Engineer: The target is a TonB-linked outer membrane protein of the SusC/RagA family from Marinilabiliaceae, possibly only one domain of it.
Target sequence: MKKALLLFAMVTFMSMSSFTGEKNNKAKATVVAKTSINGSVMDETTGETLVGVEVILEGTDLKTYTDFDGHFTFDGVSVGKYTVNAKLISYNEIKGRELKVEASTHNHIAFKMKQANK
Starting nanobody, numbered sequentially from its first residue: EVQLVESGGGLVQPGGSLRLSCAASGFTSRNYIFAWFRQAPGKEREFVAESINTRRIKYGASVVGRFTMSRDDSKNTVYLQMNSLRAEDTAVYYCAAVSEFEADNEFDYWGQGTLVTVSS

This is the structural model for those sequences.
Amino acid sequence: MKKALLLFAMVTFMSMSSFTGEKNNKAKATVVAKTSINGSVMDETTGETLVGVEVILEGTDLKTYTDFDGHFTFDGVSVGKYTVNAKLISYNEIKGRELKVEASTHNHIAFKMKQANK
Amino acid sequence: EVQLVESGGGLVQPGGSLRLSCAASGFTSRNYIFAWFRQAPGKEREFVAESINTRRIKYGASVVGRFTMSRDDSKNTVYLQMNSLRAEDTAVYYCAAVSEFEADNEFDYWGQGTLVTVSS
Repeated sequence: MKKALLLFAMVTFMSMSSFTGEKNNKAKATVVAKTSINGSVMDETTGETLVGVEVILEGTDLKTYTDFDGHFTFDGVSVGKYTVNAKLISYNEIKGRELKVEASTHNHIAFKMKQANK
Repeated sequence: EVQLVESGGGLVQPGGSLRLSCAASGFTSRNYIFAWFRQAPGKEREFVAESINTRRIKYGASVVGRFTMSRDDSKNTVYLQMNSLRAEDTAVYYCAAVSEFEADNEFDYWGQGTLVTVSS
């Protein structure tokens, strides 16, 4: 069984047909490349989902926390490359995890966090 | 080992409704992300809906407000309720799944698809 490559090229919403004014097929394309990032965080050893993990999109003001199922979401994210950090007390911090955000709405990242040694 | 089988496709008039089902087998846990995709002839595969869990469902812009995805974990089945159908909804609809532990913007499992034709 082969993984399907989910590289959806941005689906352009072509403007309505000709306007009375300027006819512009591509120079003024207003395709909005806003999407979401969804993720999950779990303990690397046990596979248990981790609640309350602080997740930050580095270089932005966006920060969120995992819910009771270990899930998090960033809404309204532009297409681009981001660095994602995850932090939870008693766990080694994950820094520098890269994610390429695409116009497809399946931008999912999974963190497996390791408990800090004593 | 995970297998997905879609059903419920068919011919429907514009403005009509259809409900698609995706029966999943080979699962040992509820930790799968399910999605619906569609592909019209000559077009790229298009995202339709995604269910990470029972609380988080996302829709493609072209279907939001008209389609509703749901899942019934007791039956190991996901659904796509399609209302207010239009000619441009004509496509082969695919169910897809990936473990949330292995998610990396790709789906590992795909059904064979079910054809939906919207025509007067």
Every structure and every binding effect discussed here is a computed inference, not an observation.

Engineer: Trial 1 is R55S/N105F/Y109I, made on the starting design, which is the first incumbent. R55 is in CDR2; N105 and Y109 are in CDR3. What do the old residues touch?

Analyst: That is unknown, because the starting design has no reliably modelled placement on the target. The triple variant ranks lower than the incumbent, so the start stays. It has no trustworthy pose either, so contacts cannot explain the drop. The set trades a positive charge, an amide and a phenol for a small polar group and two hydrophobic ones, and any of the three could be responsible.

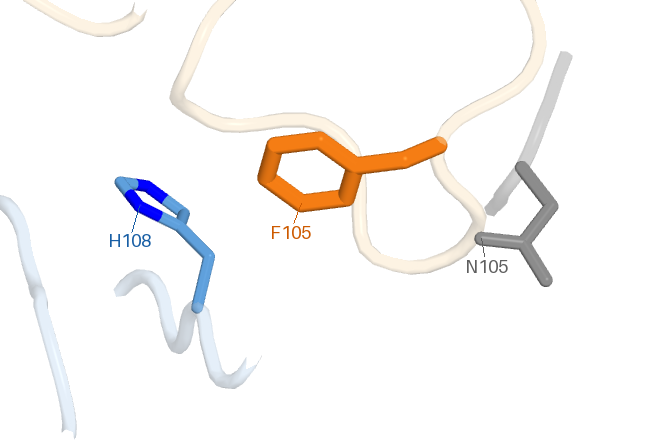
Close-up of N105F, with the old binder laid onto the new pose: old side chain gray, new one orange, target residue H108 blue. Dashes in these pictures mark polar contacts in a single prediction; the text counts only contacts that most of the models share.

Engineer: Trial 2 is D104F/F107Y, both in CDR3, again on the starting design. The old contacts are still undefined. One substitution swaps a negative charge for an aromatic ring; the other adds a hydroxyl to a ring. How does it fare?

Analyst: It is predicted to bind worse, and the incumbent is unchanged. With no dependable pose before or after, the model doesn't show why. Losing the charge of D104 is the more drastic chemical change, but nothing here separates it from F107Y.

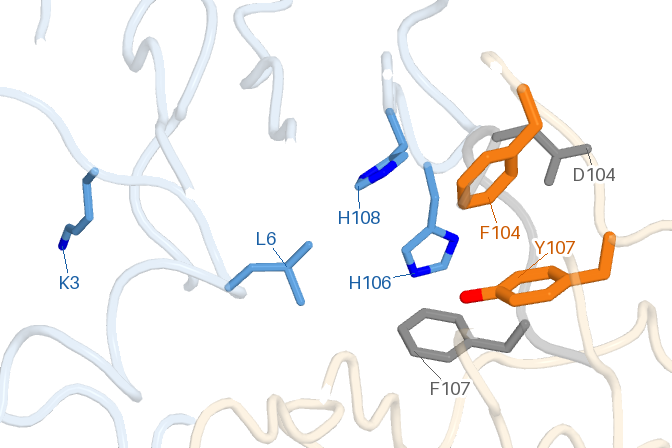
Close-up of D104F and F107Y, with target residues K3, L6, H106 and H108 drawn.

Engineer: Trial 3 is F101Y/E106Y/F107Y, all in CDR3 and all ending in tyrosine. The starting design is still the incumbent, so the old contacts remain unresolved. Does a tyrosine-rich loop suit this surface?

Analyst: Not in this combination: it is expected to reduce affinity, and the start is kept. The pose is again too uncertain to read contacts from. F107Y has now appeared in two lower-ranked sets, but with different partners, so it can't be blamed on its own.

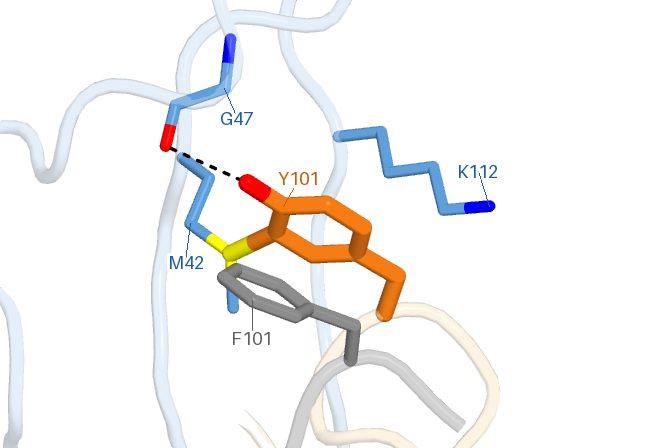
Close-up of F101Y, with target residues M42, G47 and K112 drawn.

Engineer: Trial 4 is K58G/E100R/F101M. K58 is in CDR2, the other two in CDR3, and their contacts in the incumbent are undefined. K58G removes a side chain, E100R reverses a charge, and F101M replaces a ring with a flexible chain. What is the prediction?

Analyst: The variant ranks lower, and the incumbent stands. No confident placement emerges, so contacts offer no explanation. The charge reversal at 100 is a plausible contributor, though the three changes are not separated.

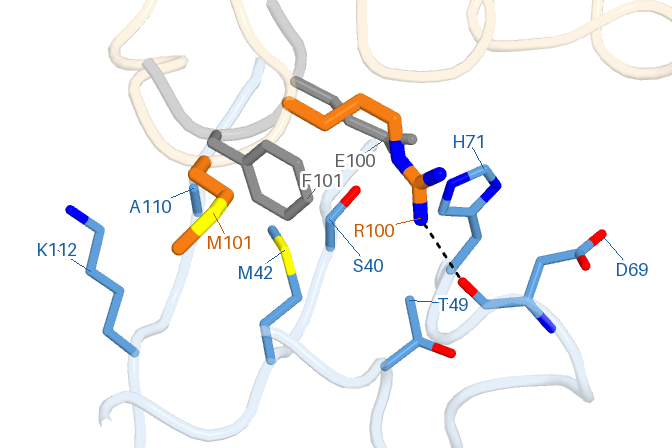
Close-up of E100R and F101M, with target residues S40, M42, T49, D69, H71, A110 and K112 drawn.

Engineer: Trial 5 stays within CDR2: I52L/I57L/K58N. The first two only reshape hydrophobic side chains, while the third replaces a positive charge with a neutral amide. The old contacts are still unknown. Where does it land?

Analyst: Level with the incumbent, to within what the predictions can distinguish, so the start is retained. This variant does have a readable pose: L52 sits against the target's N38, N58 makes only marginal contact with S36 and N38, and L57 has no lasting contact. Perhaps these contacts are too few to shift the ranking.

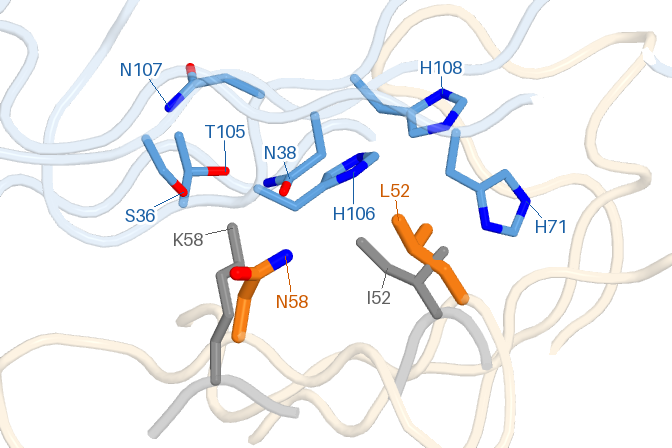
Close-up of K58N and I52L, with target residues S36, N38, H71, T105, H106, N107 and H108 drawn.

Engineer: Trial 6 keeps K58N but pairs it with N31F in CDR1, giving N31F/K58N on the starting design. Neither old residue has a defined contact. Does an aromatic ring at 31 change the picture?

Analyst: Hardly. The variant is predicted to bind about as well as the incumbent, which stays. Its pose is unreliable, so what F31 or N58 might touch is unclear, and the contacts give no reason for the result.

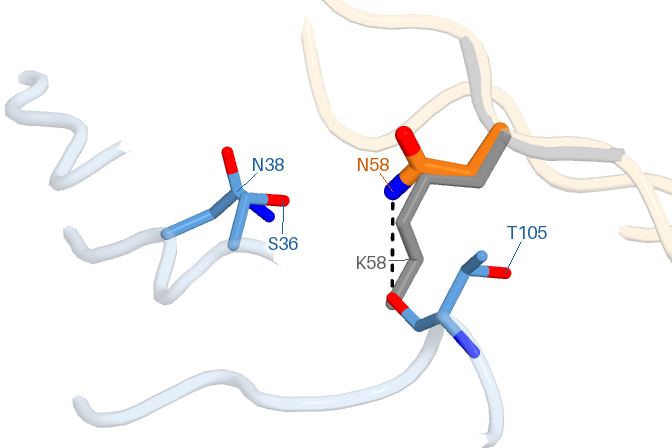
Close-up of K58N, with the old binder laid onto the new pose and target residues S36, N38 and T105 drawn.

Engineer: Trial 7 is I57L/K58N/A103E. The two CDR2 substitutions were both in trial 5; A103E is new and puts a negative charge in CDR3. The old contacts are still undefined. What happens?

Analyst: It ranks higher and becomes the incumbent, so L57, N58 and E103 carry forward. The N58 side chain hydrogen-bonds to the backbone of the target's T105, and E103 forms a salt bridge with R97 and packs against K112. L57 has no steady contact. A negative side chain beside two positive target residues is a likely help, but trial 5 also contained I52L, so the comparison doesn't isolate A103E.

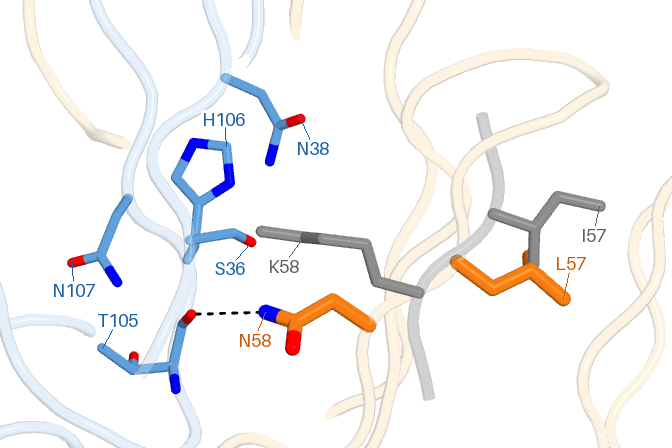
Close-up of K58N and I57L, with target residues S36, N38, T105, H106 and N107 drawn.

Engineer: Trial 8 tests N58V/F107S on that new incumbent. N58 holds its hydrogen bond to the T105 backbone, and F107, in CDR3, packs on the target's H106. What do valine and serine do?

Analyst: Together they are expected to reduce affinity, and the incumbent stays. The modelled pose changes: V58 rests on S36 and N38, while S107 has no steady contact. Probably the cost is that valine's side chain cannot hydrogen-bond and serine is too small to replace the ring, though the two effects are not separated.

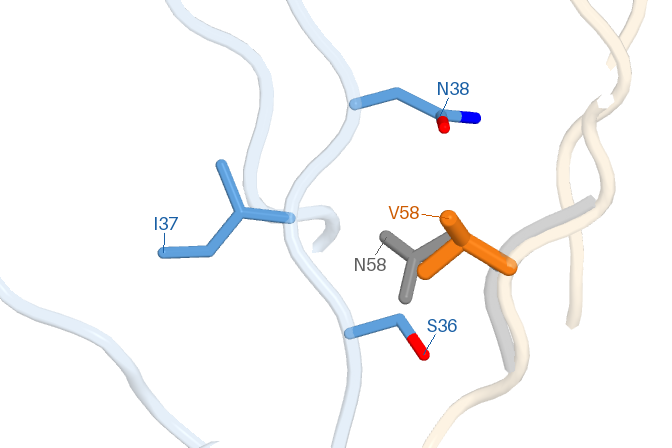
Close-up of N58V, with the old binder laid onto the new pose and target residues S36, I37 and N38 drawn.

Engineer: Trial 9 is N53I/N105M. In the incumbent, N53 in CDR2 packs on H71. N105 in CDR3 hydrogen-bonds through its side chain to H106 and to the backbone of H106 and H108. Can hydrophobic side chains stand in for these amides?

Analyst: The prediction says no, and strongly: the variant ranks far lower, and the incumbent is kept. Its pose is no longer reliable. The likeliest reason is the loss of N105's hydrogen bonds, which methionine cannot remake, with N53I possibly adding to the damage.

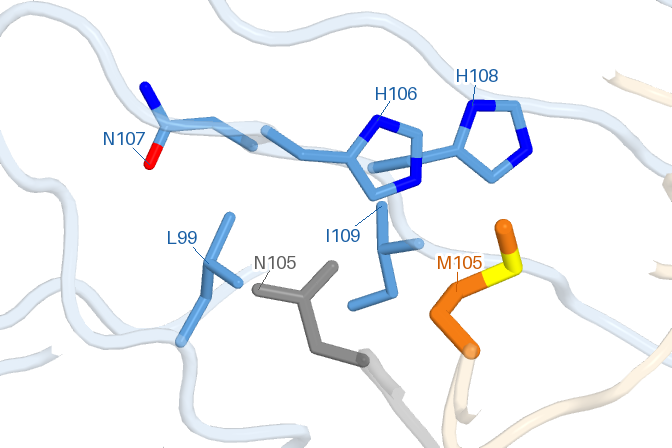
Close-up of N105M, with target residues L99, H106, N107, H108 and I109 drawn.

Engineer: Trial 10 is I33L/N58T/F101M, one substitution in each CDR. I33 packs on H106 and H108, N58 hydrogen-bonds to the T105 backbone, and F101 packs on S40, M42 and T49. All three replacements look fairly conservative. Are they tolerated?

Analyst: Not as a set. The variant is predicted to bind worse, the incumbent remains, and no dependable contacts can be read from the new model. F101M removes an aromatic ring from a packed position, which may matter, but I33L and N58T are also candidates.

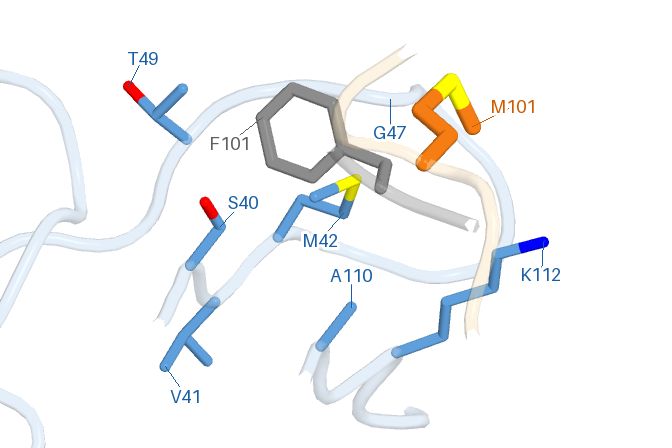
Close-up of F101M, with target residues S40, V41, M42, G47, T49, A110 and K112 drawn.

Engineer: Trial 11 is R56K/F101T. R56, in CDR2, hydrogen-bonds to N38, packs on T73 and forms a salt bridge with D75. F101 still packs on S40, M42 and T49. Lysine keeps the charge at 56, while threonine is much smaller than phenylalanine. What follows?

Analyst: A large predicted loss: the pair ranks far below the incumbent, which stays, and its placement is not trustworthy. Threonine gives up most of the hydrophobic bulk at 101, a probable cause. How much R56K contributes is unresolved.

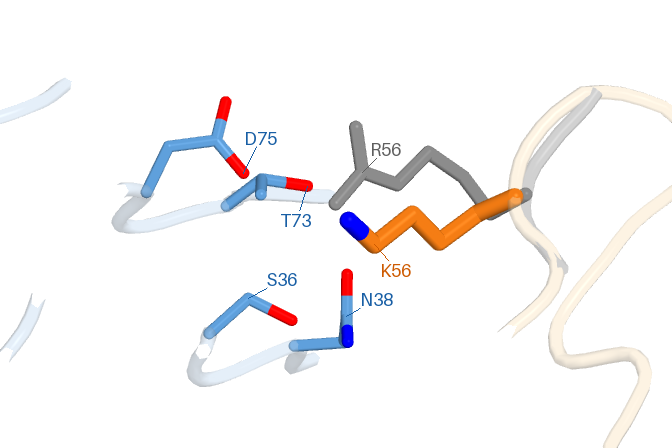
Close-up of R56K, with the variant laid onto the earlier design's pose and target residues S36, N38, T73 and D75 drawn.

Engineer: Trial 12 is E100Q/F101D/E106L, all in CDR3. E100 hydrogen-bonds to S40 and H71 and packs on H71. F101 has the packing just described, and E106 has no steady contact. How does this rearrangement of charge do?

Analyst: It is predicted to bind much worse, and the incumbent is unchanged. Again there is no confident pose. Aspartate would place a charge where a ring packs against M42, which is probably unfavorable, and glutamine removes the charge at 100. The trial doesn't divide the loss among the three.

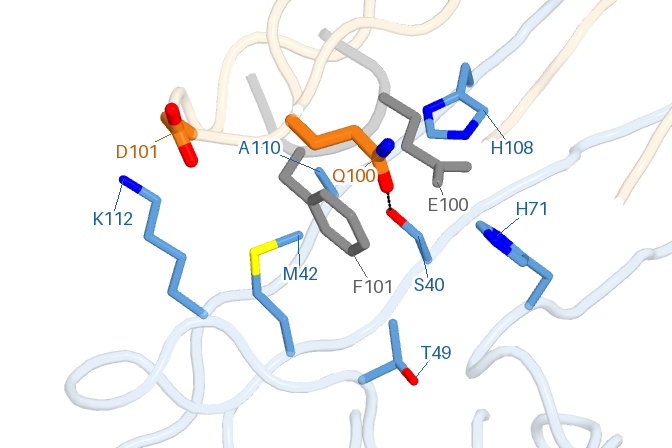
Close-up of E100Q and F101D, with target residues S40, M42, T49, H71, H108, A110 and K112 drawn.

Engineer: Trial 13 is N31R/I52L. N31 in CDR1 has no steady contact, and I52 in CDR2 packs on N38. Arginine adds length and positive charge; leucine only changes the shape. What is the effect?

Analyst: The pair is expected to enhance affinity, and it becomes the incumbent, carrying R31 and L52 forward. R31 hydrogen-bonds to the backbone of D69, and L52 now packs on N38, H71 and H108. The pose shifts, and R56 trades its contacts with N38, T73 and D75 for a salt bridge with D67, a hydrogen bond to the H71 backbone and packing on H71. Arginine's positive charge probably suits this acidic stretch, but the gain belongs to the pair.

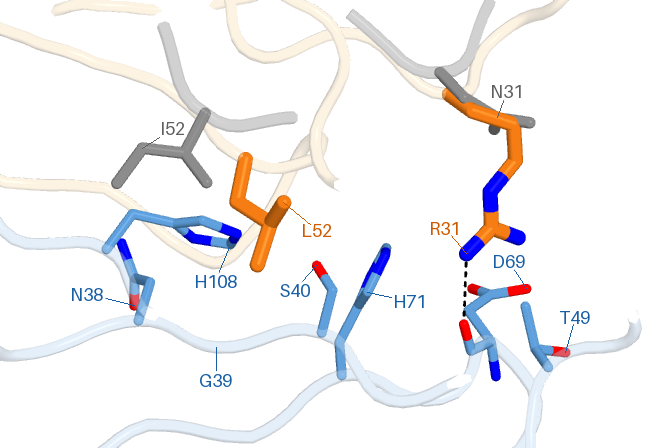
Close-up of I52L and N31R, with target residues N38, G39, S40, T49, D69, H71 and H108 drawn.

Engineer: Trial 14 is S29F/F34M, both in CDR1. Neither old residue has a steady contact with the target. Can substitutions away from the interface matter?

Analyst: Here they seem to: the variant ranks higher, so F29 and M34 join the incumbent. Yet neither new side chain touches the target steadily, and the contacts don't explain the gain. An indirect effect on the loop is possible, but the model doesn't demonstrate one.

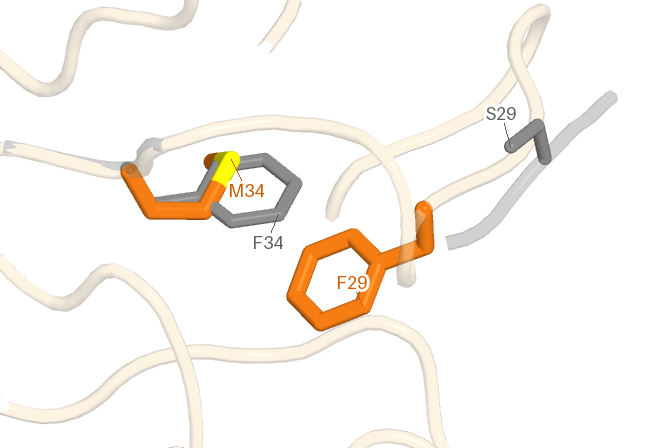
Close-up of S29F and F34M, with the old binder laid onto the new pose and no target residue close enough to be drawn.

Engineer: Trial 15 is T54V/E102D/D108A. T54 in CDR2 and D108 in CDR3 have no steady contact; E102, also in CDR3, only grazes A110. Does anything move?

Analyst: Very little. The variant ranks on a par with the incumbent, which is retained. D102 still grazes A110, and V54 and A108 touch nothing steadily. With contacts nearly unchanged, a flat result is unsurprising.

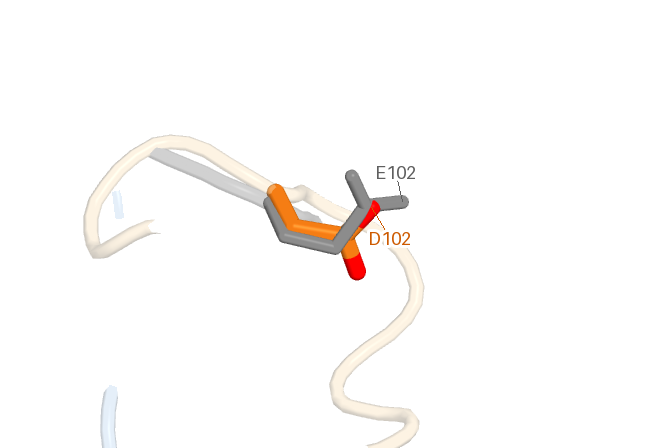
Close-up of E102D, with no target residue close enough to be drawn.

Engineer: Trial 16 keeps E102D and D108A but replaces T54V with S99H, giving S99H/E102D/D108A. S99, in CDR3, has no steady contact, and the other two start as before. Does the swap matter?

Analyst: It appears to. This set is predicted to bind better and becomes the incumbent, with H99, D102 and A108. None of the three touches the target steadily, but elsewhere N58 gains a hydrogen bond to the T105 backbone and F101 gains packing on A110. Any influence of S99H would be indirect, and leaving out T54V could also account for the difference.

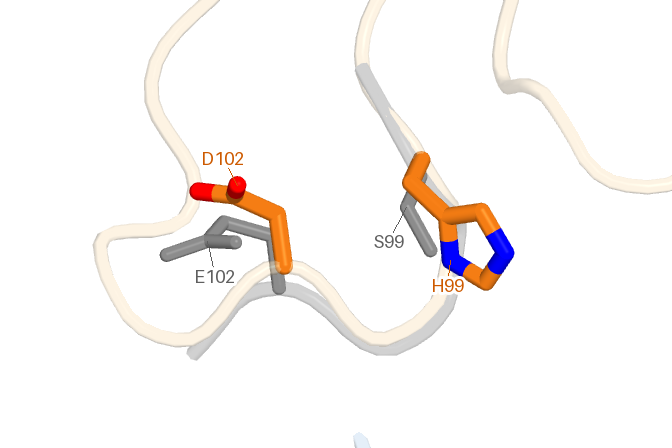
Close-up of E102D and S99H, with no target residue close enough to be drawn.

Engineer: That closes the series. Which design comes out on top?

Analyst: The trial 16 design, which ranks far higher than the start and has a confidently modelled interface.
Final sequence: EVQLVESGGGLVQPGGSLRLSCAASGFTFRRYIMAWFRQAPGKEREFVAESLNTRRLNYGASVVGRFTMSRDDSKNTVYLQMNSLRAEDTAVYYCAAVHEFDEDNEFAYWGQGTLVTVSS

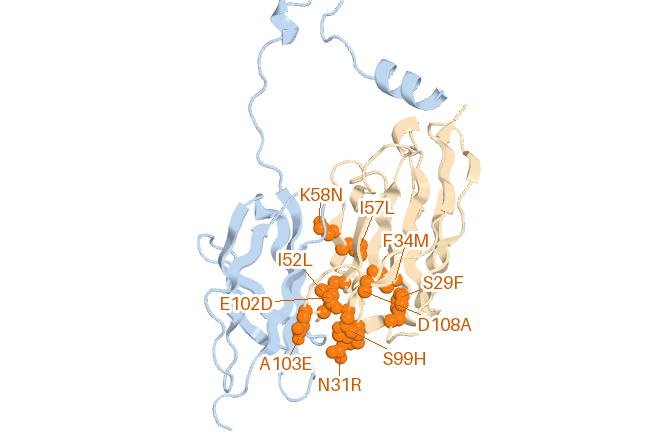
The whole final complex, with the target pale blue, the binder pale orange, and side chains that differ from the start shown as orange spheres.

Engineer: What does this target want from a binder?

Analyst: The predictions favor positive charge facing the target's acidic D67 and D69. In the final model, binder R30 and R56 form salt bridges with D69 and D67. R56K appears only in a much lower-ranked pair, so keeping arginine is the cautious choice.

The target's histidines want both packing and polar partners. Binder I33, L52, F47 and F107 supply the packing, while E50, N53, E100 and N105 supply hydrogen bonds. At 105, both hydrophobic replacements tried sit in lower-ranked sets. At 100, so do arginine and glutamine, which favors keeping the negative charge.

Position 101 wants phenylalanine, packed on S40, V41, M42 and A110. Tyrosine, methionine, threonine and aspartate all appear in losing sets, though always with other substitutions. F107 has a similar record with tyrosine and serine. At 58, asparagine reaches T35 and the T105 backbone; glycine, valine and threonine appear only in lower-ranked combinations.

So the advice is to preserve these contacts, and to avoid hydrophobic replacements for the hydrogen-bonding asparagines and small or charged ones for F101. Substitutions away from the interface are still worth testing, because two of the gains came with changes whose own side chains touch nothing. Why they help remains open.